A tyrosine on one helix of the target, with acidic residues beside it and a run of hydrophobic ones beyond, marked the binding site on this archaeal MYM-type domain-containing protein. The binder was an antibody Fv, numbered sequentially along each chain. All structures and binding changes were computed, and none was confirmed by measurement.

Target sequence: MKKNKNVIEAIHERDLKEFLINLDLYTNFKKRLIKCIYCDDPVQSDNICVIHIKNGKLEFVCSNDSCYEKFIMHQMGEENV

Starting Fv: VH: QVQLQQSGAELARPGASVKLSCKATGYTSKFIVIQWVKQRPGQGMEWIGAIFISRGKARYTQKFKGKATLTADKSSSTAFMQLRSLASEDSAVYYCARNPEYSPPFGFDYWGQGTTLTVSS VL: QAVVTQESALTTSPGETVTLTCRSSTGAITLLNYVNWVQEKPDHLFTGLIGGMFTRYPGVPARFSGSLIGDKAALTITGAQTEDEAIYFCALYINGEIVFGGGTKLTVL

The two are predicted to dock like this:
Amino acid sequence: MKKNKNVIEAIHERDLKEFLINLDLYTNFKKRLIKCIYCDDPVQSDNICVIHIKNGKLEFVCSNDSCYEKFIMHQMGEENV
Amino acid sequence: QVQLQQSGAELARPGASVKLSCKATGYTSKFIVIQWVKQRPGQGMEWIGAIFISRGKARYTQKFKGKATLTADKSSSTAFMQLRSLASEDSAVYYCARNPEYSPPFGFDYWGQGTTLTVSS
Amino acid sequence: QAVVTQESALTTSPGETVTLTCRSSTGAITLLNYVNWVQEKPDHLFTGLIGGMFTRYPGVPARFSGSLIGDKAALTITGAQTEDEAIYFCALYINGEIVFGGGTKLTVL
Repeated sequence: MKKNKNVIEAIHERDLKEFLINLDLYTNFKKRLIKCIYCDDPVQSDNICVIHIKNGKLEFVCSNDSCYEKFIMHQMGEENV
Repeated sequence: QVQLQQSGAELARPGASVKLSCKATGYTSKFIVIQWVKQRPGQGMEWIGAIFISRGKARYTQKFKGKATLTADKSSSTAFMQLRSLASEDSAVYYCARNPEYSPPFGFDYWGQGTTLTVSS
Repeated sequence: QAVVTQESALTTSPGETVTLTCRSSTGAITLLNYVNWVQEKPDHLFTGLIGGMFTRYPGVPARFSGSLIGDKAALTITGAQTEDEAIYFCALYINGEIVFGGGTKLTVL
């Protein structure tokens, strides 16, 4: 089931595209080469949930409930260590 | 219709402990994350930490480790903050705020009304 | 130890466009700081305005917009109204923690 993206629609999908272009990732995004770090499924505009930097590396998380819960749990335990 | 209802004002003596609450109402979610913020009169805002209600998992800024303990009751969608070893610098208004769900991933979209804590000597 | 700096006070008039800024001691602000803007009105009434640098939270008037100007995050009020008189805080996600600026008192005369 597609998640409700009302907040994202308020910023326009253009902002996501420009963000990815500025990071030189848009071509790979369009080719489905950018994957969710938890389930390894491609992230797309309709299922992308989180873009996050950790230790100098970008991480992408999809909106699947299991993956999003893992993201929350990792952030709560990220006290480094 | 999201609302965060905080517990009432507290008056405490130095050395005591207090437990503040923040109840999320007006929606149901398994991803409720509650942020806690301290504001002292005439000073800025300090982030204390956050708690993931459904799992009871909390994260703290370094300054508040040992001072604050965050817990939750999943069945009532209520977050709690216990402040221990109270001192005059703990006198402040304490807010809870909801972290947005999914996107953007970190923030403060809905705020509680604040709980005033006064620590008197 | 990051310090987030805002103008302490700004004055504008109804109908004017005003821009508040937010700067980080750790370097240039980017989209990955997930900048939030929060409004405090009298009697400790807090309202979230903007998250993720650009995203207006539900119910926030369209006159509020977030942007990146050089190294700083910015909140622009296009056509300020008298009810916009308030204190405005920015908050940044930095190294796993959230850091608030000192707040800008906006006066609308």

Initially, the heavy chain covered the target helix from Asp65 to Met76, while the light chain reached target Phe19, Ile51, Ile53 and Leu58. Each step modified the current lead, at first the starting design.

## Step 1: CDR-L3

Light-chain G96R replaced a glycine without steady target contact. The resulting binder was predicted to grip about as firmly as the lead and was not kept. The arginine hydrogen-bonded to the backbone of target Gln75 and Gly77 and touched Glu79, apparently for little net gain.

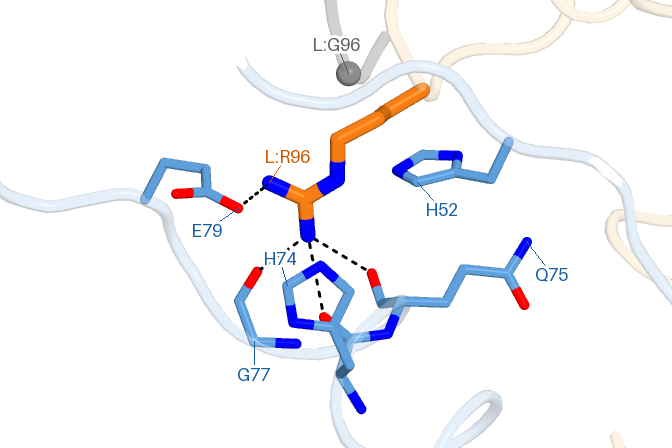
Light-chain G96R near target Gln75, Gly77 and Glu79, with the old side chain gray, the new one orange and target residues blue. In every panel, a dashed line is a polar contact in that particular model; the text follows the consensus of the predictions, so the two can differ.

## Step 2: CDR-H2 and CDR-H3

Heavy-chain I51T/Y102L/P104G altered Ile51, which grazed target Met76; Pro104, which lacked steady contact; and Tyr102, which lay against target Lys3, Cys49, Ser63 and Tyr68 and hydrogen-bonded to Asp65 and Tyr68. In silico, affinity improved, and this variant became the current lead.

Thr51 remained peripheral. In a shifted pose, Leu102 met target Lys5, Cys49, Ser63 and Tyr68, while heavy-chain Asn99 and the Gly104 backbone hydrogen-bonded to Tyr68. The heavy-chain Lys30 salt bridge to target Asp65 was lost. A more flexible loop may have settled better around Tyr68, although no substitution was isolated.

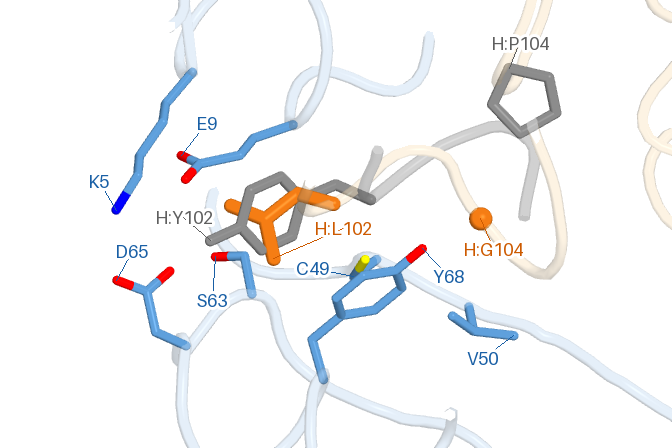
Heavy-chain Y102L/P104G near target Cys49, Ser63 and Tyr68.

## Step 3: Position 103

Heavy-chain S103F replaced a serine hydrogen-bonded to target Tyr68. With it in place, the modelled target was engaged far worse than by the lead, which stood. The phenylalanine reached target His12, Ile48 and Cys49, but the pose moved and heavy-chain Phe31 left target Ile72. The ring was probably too bulky.

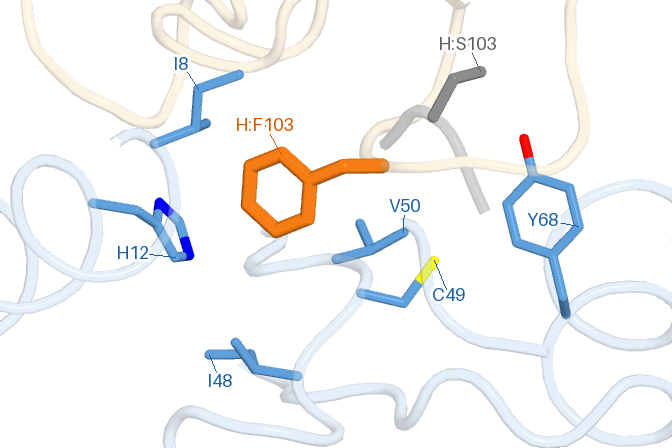
Heavy-chain S103F near target His12, Ile48 and Cys49.

## Step 4: CDR-L2

Light-chain M53L changed a methionine that brushed target Ile11 and His12. The predicted grip was about as firm as the lead's, and the substitution was dropped. Leucine only skimmed target Ala10, suggesting that either hydrophobic residue contributed little.

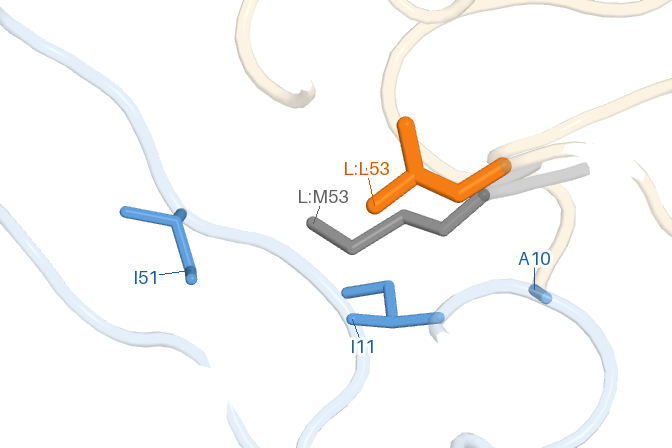
Light-chain M53L near target Ala10 and Ile11.

## Step 5: Both chains

Heavy-chain R59I/L102I was combined with light-chain Y34W. Arg59 had rested on target Gln75 and Met76, Leu102 had lain beside target Tyr68, and Tyr34 had hydrogen-bonded to the target Ile51 backbone. Computed affinity fell far below that of the lead, which was retained. No reliable pose emerged, so the cause remained open; altered branching at 102 and the missing hydroxyl at 34 were both candidates.

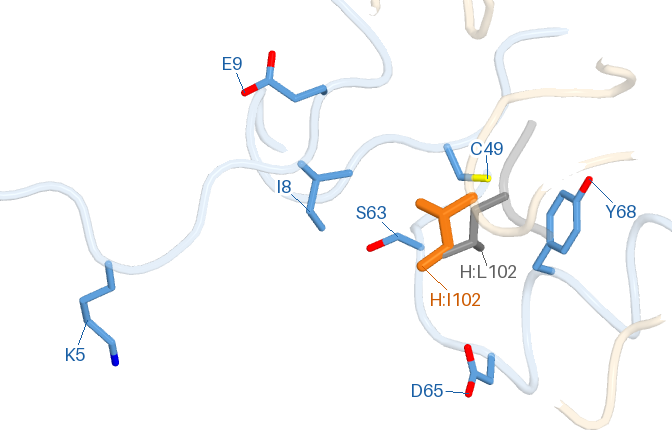
Heavy-chain L102I near target Cys49, Ser63 and Tyr68.

## Step 6: A charge reversal and two light-chain loops

Heavy-chain E101K accompanied light-chain L32M/T55P. Glu101 had sat near the like-charged target Asp65, Leu32 against target Phe19, Ile51, Ile53 and Leu58, and Thr55 against target Ile8. The variant was predicted to engage the target far worse than the lead and was discarded.

Lys101 formed a salt bridge with Asp65 in a shifted pose, but Met32 kept only Ile53 and Pro55 had no steady partner. Lost hydrophobic packing may have outweighed the charge pairing.

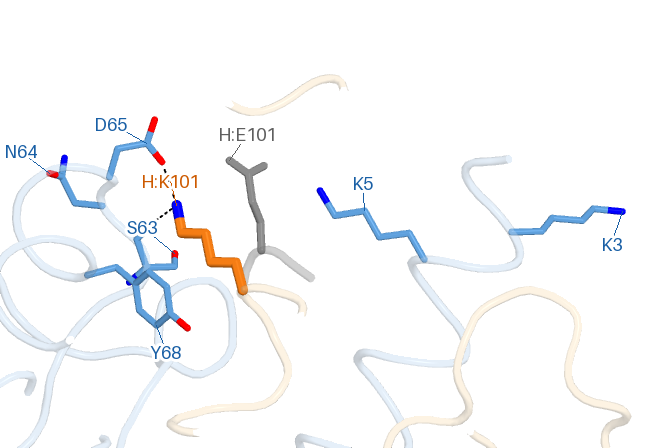
Heavy-chain E101K near target Ser63, Asp65 and Tyr68.

## Step 7: Position 59

Heavy-chain R59W replaced the arginine lying on target Gln75 and Met76. This yielded a binder expected to grip less firmly, so the lead stayed. Tryptophan covered target Ile72, Met73, Met76 and Gly77 but left Gln75. A flexible cation may have better suited this helix end, near target Glu79.

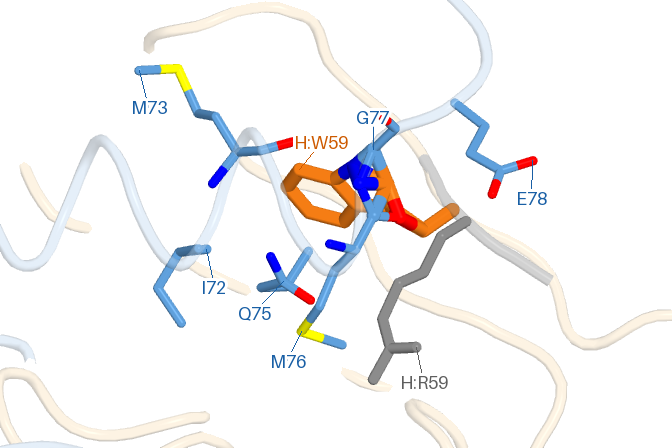
Heavy-chain R59W near target Ile72, Met73 and Met76.

## Step 8: Position 105

Heavy-chain P105S removed a proline packed against target Phe71. In silico, affinity declined sharply from the lead's, and proline was retained. The variant could not be placed with confidence. Serine presumably sacrificed both the nonpolar ring contact and a constraint on loop shape.

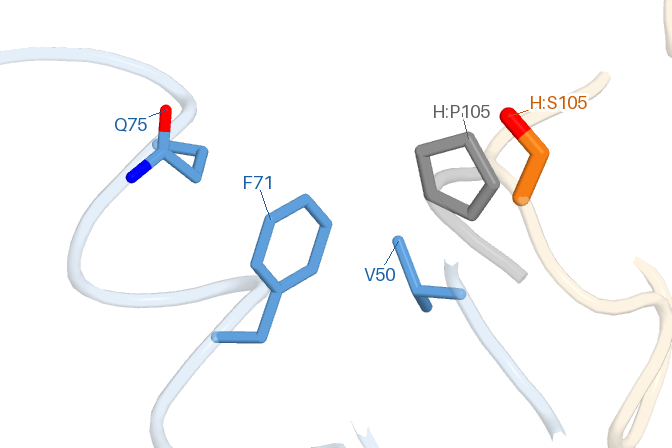
Heavy-chain P105S near target Phe71 and Gln75.

## Step 9: Aromatic side chains

Heavy-chain A58Y/P100W/L102Y changed Ala58 and Pro100, which grazed target Met76 and Tyr68 respectively, and Leu102, which lay against target Lys5, Cys49, Ser63 and Tyr68. Modelled engagement was worse than the lead's, and the variant was set aside.

The Tyr58 backbone hydrogen-bonded to target Asn80, Trp100 met target Asn4, and Tyr102 regained its bond to target Asp65 but left Tyr68. The added bulk may have displaced CDR-H3.

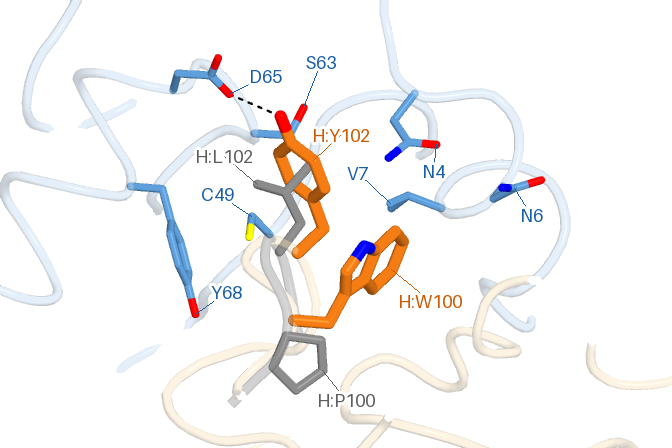
Heavy-chain P100W/L102Y near target Asn4, Asp65 and Tyr68.

## Step 10: CDR-H1 and CDR-H2

Heavy-chain T28R/F31Y/R55S altered Thr28, barely reaching target Lys2; Phe31, against target Tyr68 and Ile72; and Arg55, salt-bridged to target Glu69 and touching Met73. The predicted grip was weaker, leaving the lead unchanged. Arg28 found no steady partner, Tyr31 lost Ile72, and Ser55 kept Met73 without the salt bridge. Either loss could have contributed.

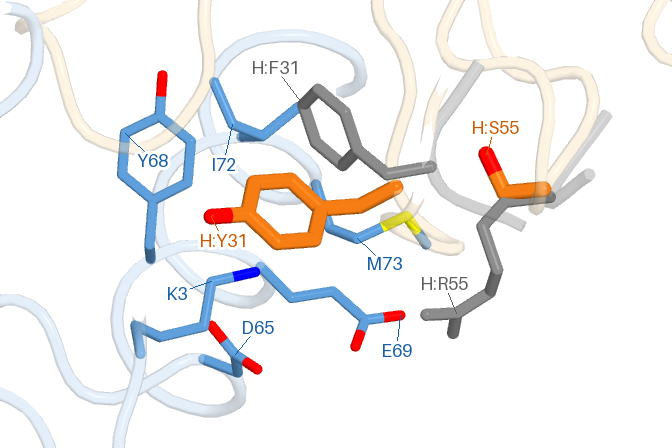
Heavy-chain F31Y/R55S near target Tyr68, Glu69 and Ile72.

## Step 11: CDR-H1 and CDR-H3

Heavy-chain T28S/E101M/G104R replaced the peripheral Thr28, Glu101 near target Asp65, and Gly104, whose backbone bonded to target Tyr68. Computed affinity dropped far below the lead's, and nothing was carried forward. No dependable pose was obtained. Arginine may not have fitted the glycine's space, but it was not tested alone.

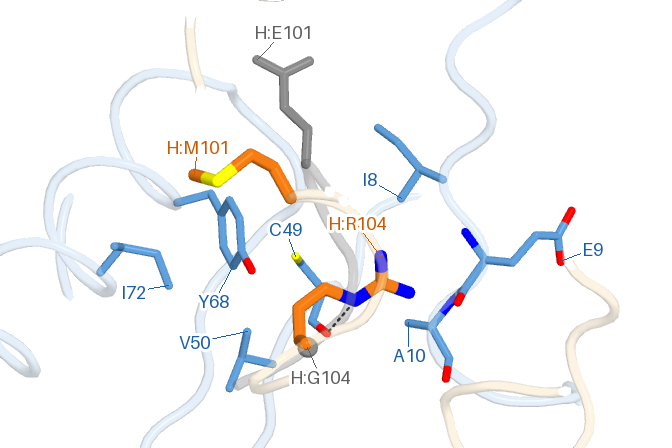
Heavy-chain E101M/G104R near target Cys49, Val50 and Tyr68.

## Step 12: Position 99

Heavy-chain N99S shortened an asparagine hydrogen-bonded to target Tyr68. With serine in place, the target was predicted to be engaged worse than by the lead, which was kept. Ser99 made no steady contact, and heavy-chain Ser103 also released Tyr68 as the pose shifted. The asparagine may have helped organize the loop.

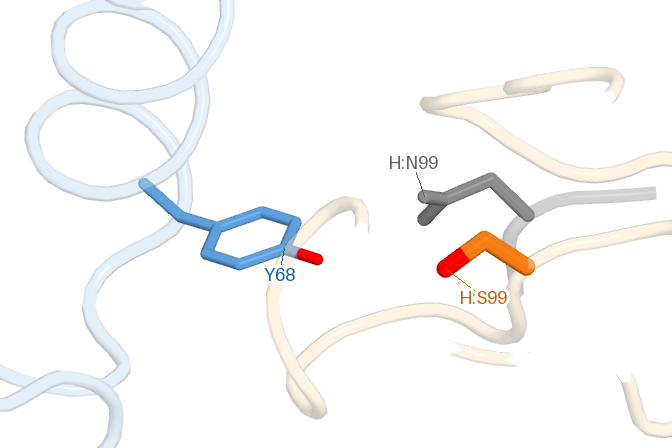
Heavy-chain N99S near target Tyr68.

## Step 13: CDR-H2 and CDR-L1

Heavy-chain R55I was joined by light-chain L32I/Y34F. Arg55 had paired with target Glu69, Leu32 had occupied the hydrophobic patch around target Phe19, and Tyr34 had bonded to the target Ile51 backbone. The resulting binder was expected to grip far less firmly than the lead and was dropped. Its pose was uncertain, but the new side chains could supply neither the salt bridge nor the hydrogen bond, plausibly explaining the decline.

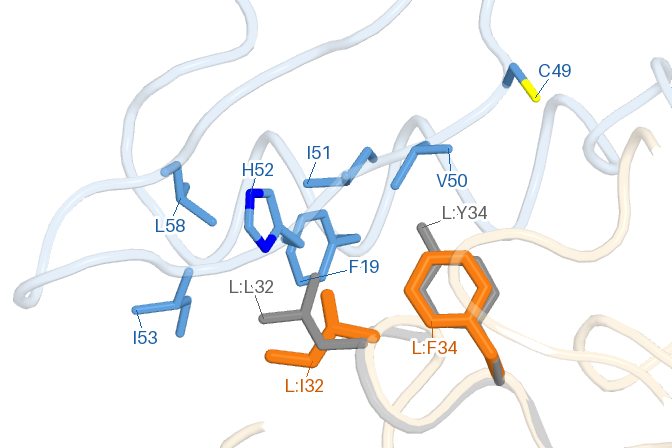
Light-chain L32I/Y34F, laid onto the earlier design's pose, near target Phe19, Ile51 and Ile53.

## Step 14: Position 52

Heavy-chain F52Y added a hydroxyl to a ring resting on target Glu69, Ile72 and Met73. In silico, affinity improved, making this the current lead.

Tyr52 preserved that packing, reached target Met76 and hydrogen-bonded to Glu69, while heavy-chain Lys30 regained its salt bridge with target Asp65. Tyrosine probably suited this boundary between greasy and acidic surface. The bond from heavy-chain Asn99 to target Tyr68 disappeared, so it seemed dispensable here.

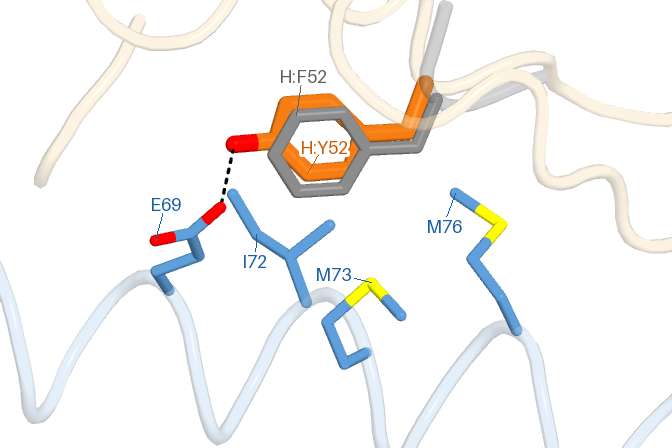
Heavy-chain F52Y near target Glu69, Ile72, Met73 and Met76.

## Step 15: Position 33

Heavy-chain V33I enlarged a valine touching target Ile72. The modelled target was engaged about as well as by the lead, which kept valine. Isoleucine met the same partner, so its extra carbon apparently added little.

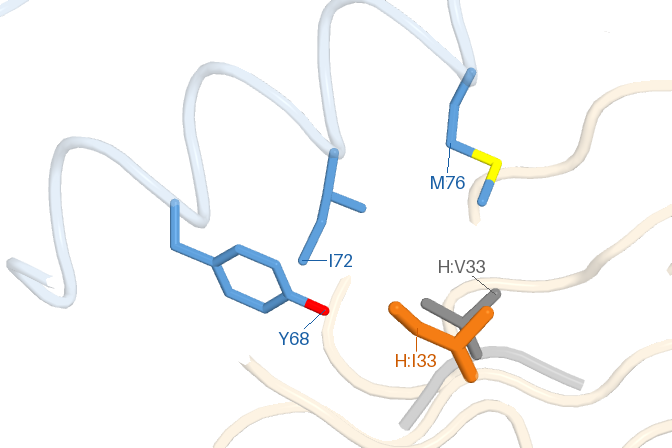
Heavy-chain V33I near target Ile72.

## Step 16: Position 103 again

Heavy-chain S103A changed a serine that now only brushed target Ile8 and Cys49. The predicted grip was about as firm as the lead's, and serine stayed. Alanine still grazed Cys49. Together with step 3, this suggested that small size mattered more than the hydroxyl.

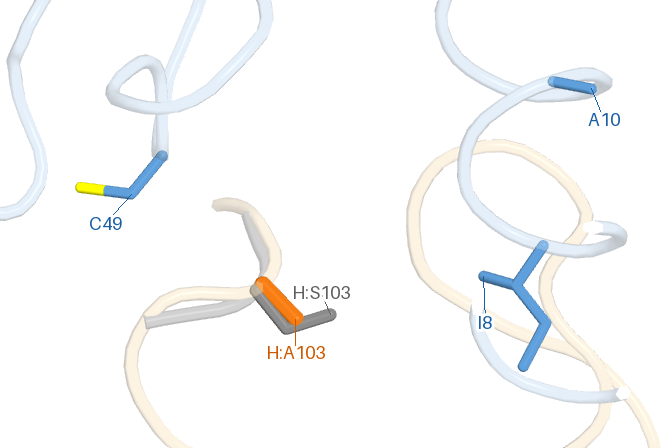
Heavy-chain S103A near target Ile8 and Cys49.

## The resulting design

The best design carried heavy-chain I51T/F52Y/Y102L/P104G. It was predicted to bind far better than the start, with moderate confidence in its interface.

Final Fv: VH: QVQLQQSGAELARPGASVKLSCKATGYTSKFIVIQWVKQRPGQGMEWIGATYISRGKARYTQKFKGKATLTADKSSSTAFMQLRSLASEDSAVYYCARNPELSGPFGFDYWGQGTTLTVSS VL: QAVVTQESALTTSPGETVTLTCRSSTGAITLLNYVNWVQEKPDHLFTGLIGGMFTRYPGVPARFSGSLIGDKAALTITGAQTEDEAIYFCALYINGEIVFGGGTKLTVL

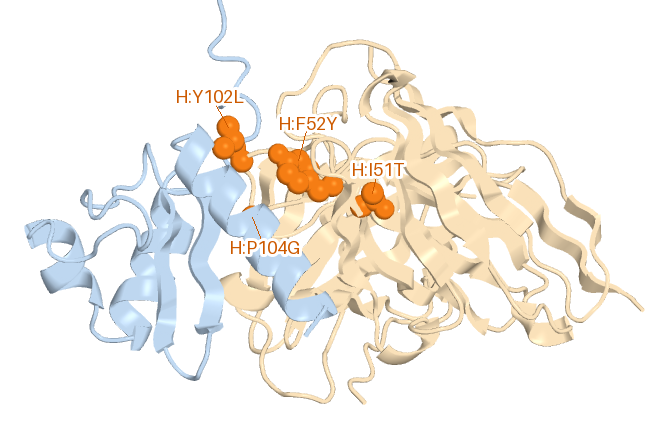
The final complex, with the target pale blue, the binder pale orange and side chains differing from the start as orange spheres.

The predictions favored a compact CDR-H3 around target Tyr68, Cys49 and Phe71: a small residue at heavy-chain 103, proline at 105, asparagine at 99, and leucine and glycine at 102 and 104, although those two were adopted together. Along the target helix, they favored heavy-chain Tyr52 to combine packing with a bond to Glu69, and Phe31 and a branched aliphatic residue at 33 against Ile72. Heavy-chain Lys30, Arg55 and Arg59 complemented target Asp65, Glu69 and Glu79.

The target's hydrophobic patch appeared to want light-chain Leu32, with Tyr34 bonding to the target Ile51 backbone, though both were only changed in combinations. The predictions argued against added bulk in CDR-H3, against replacing the interface arginines, and against trading established packing for new peripheral contacts.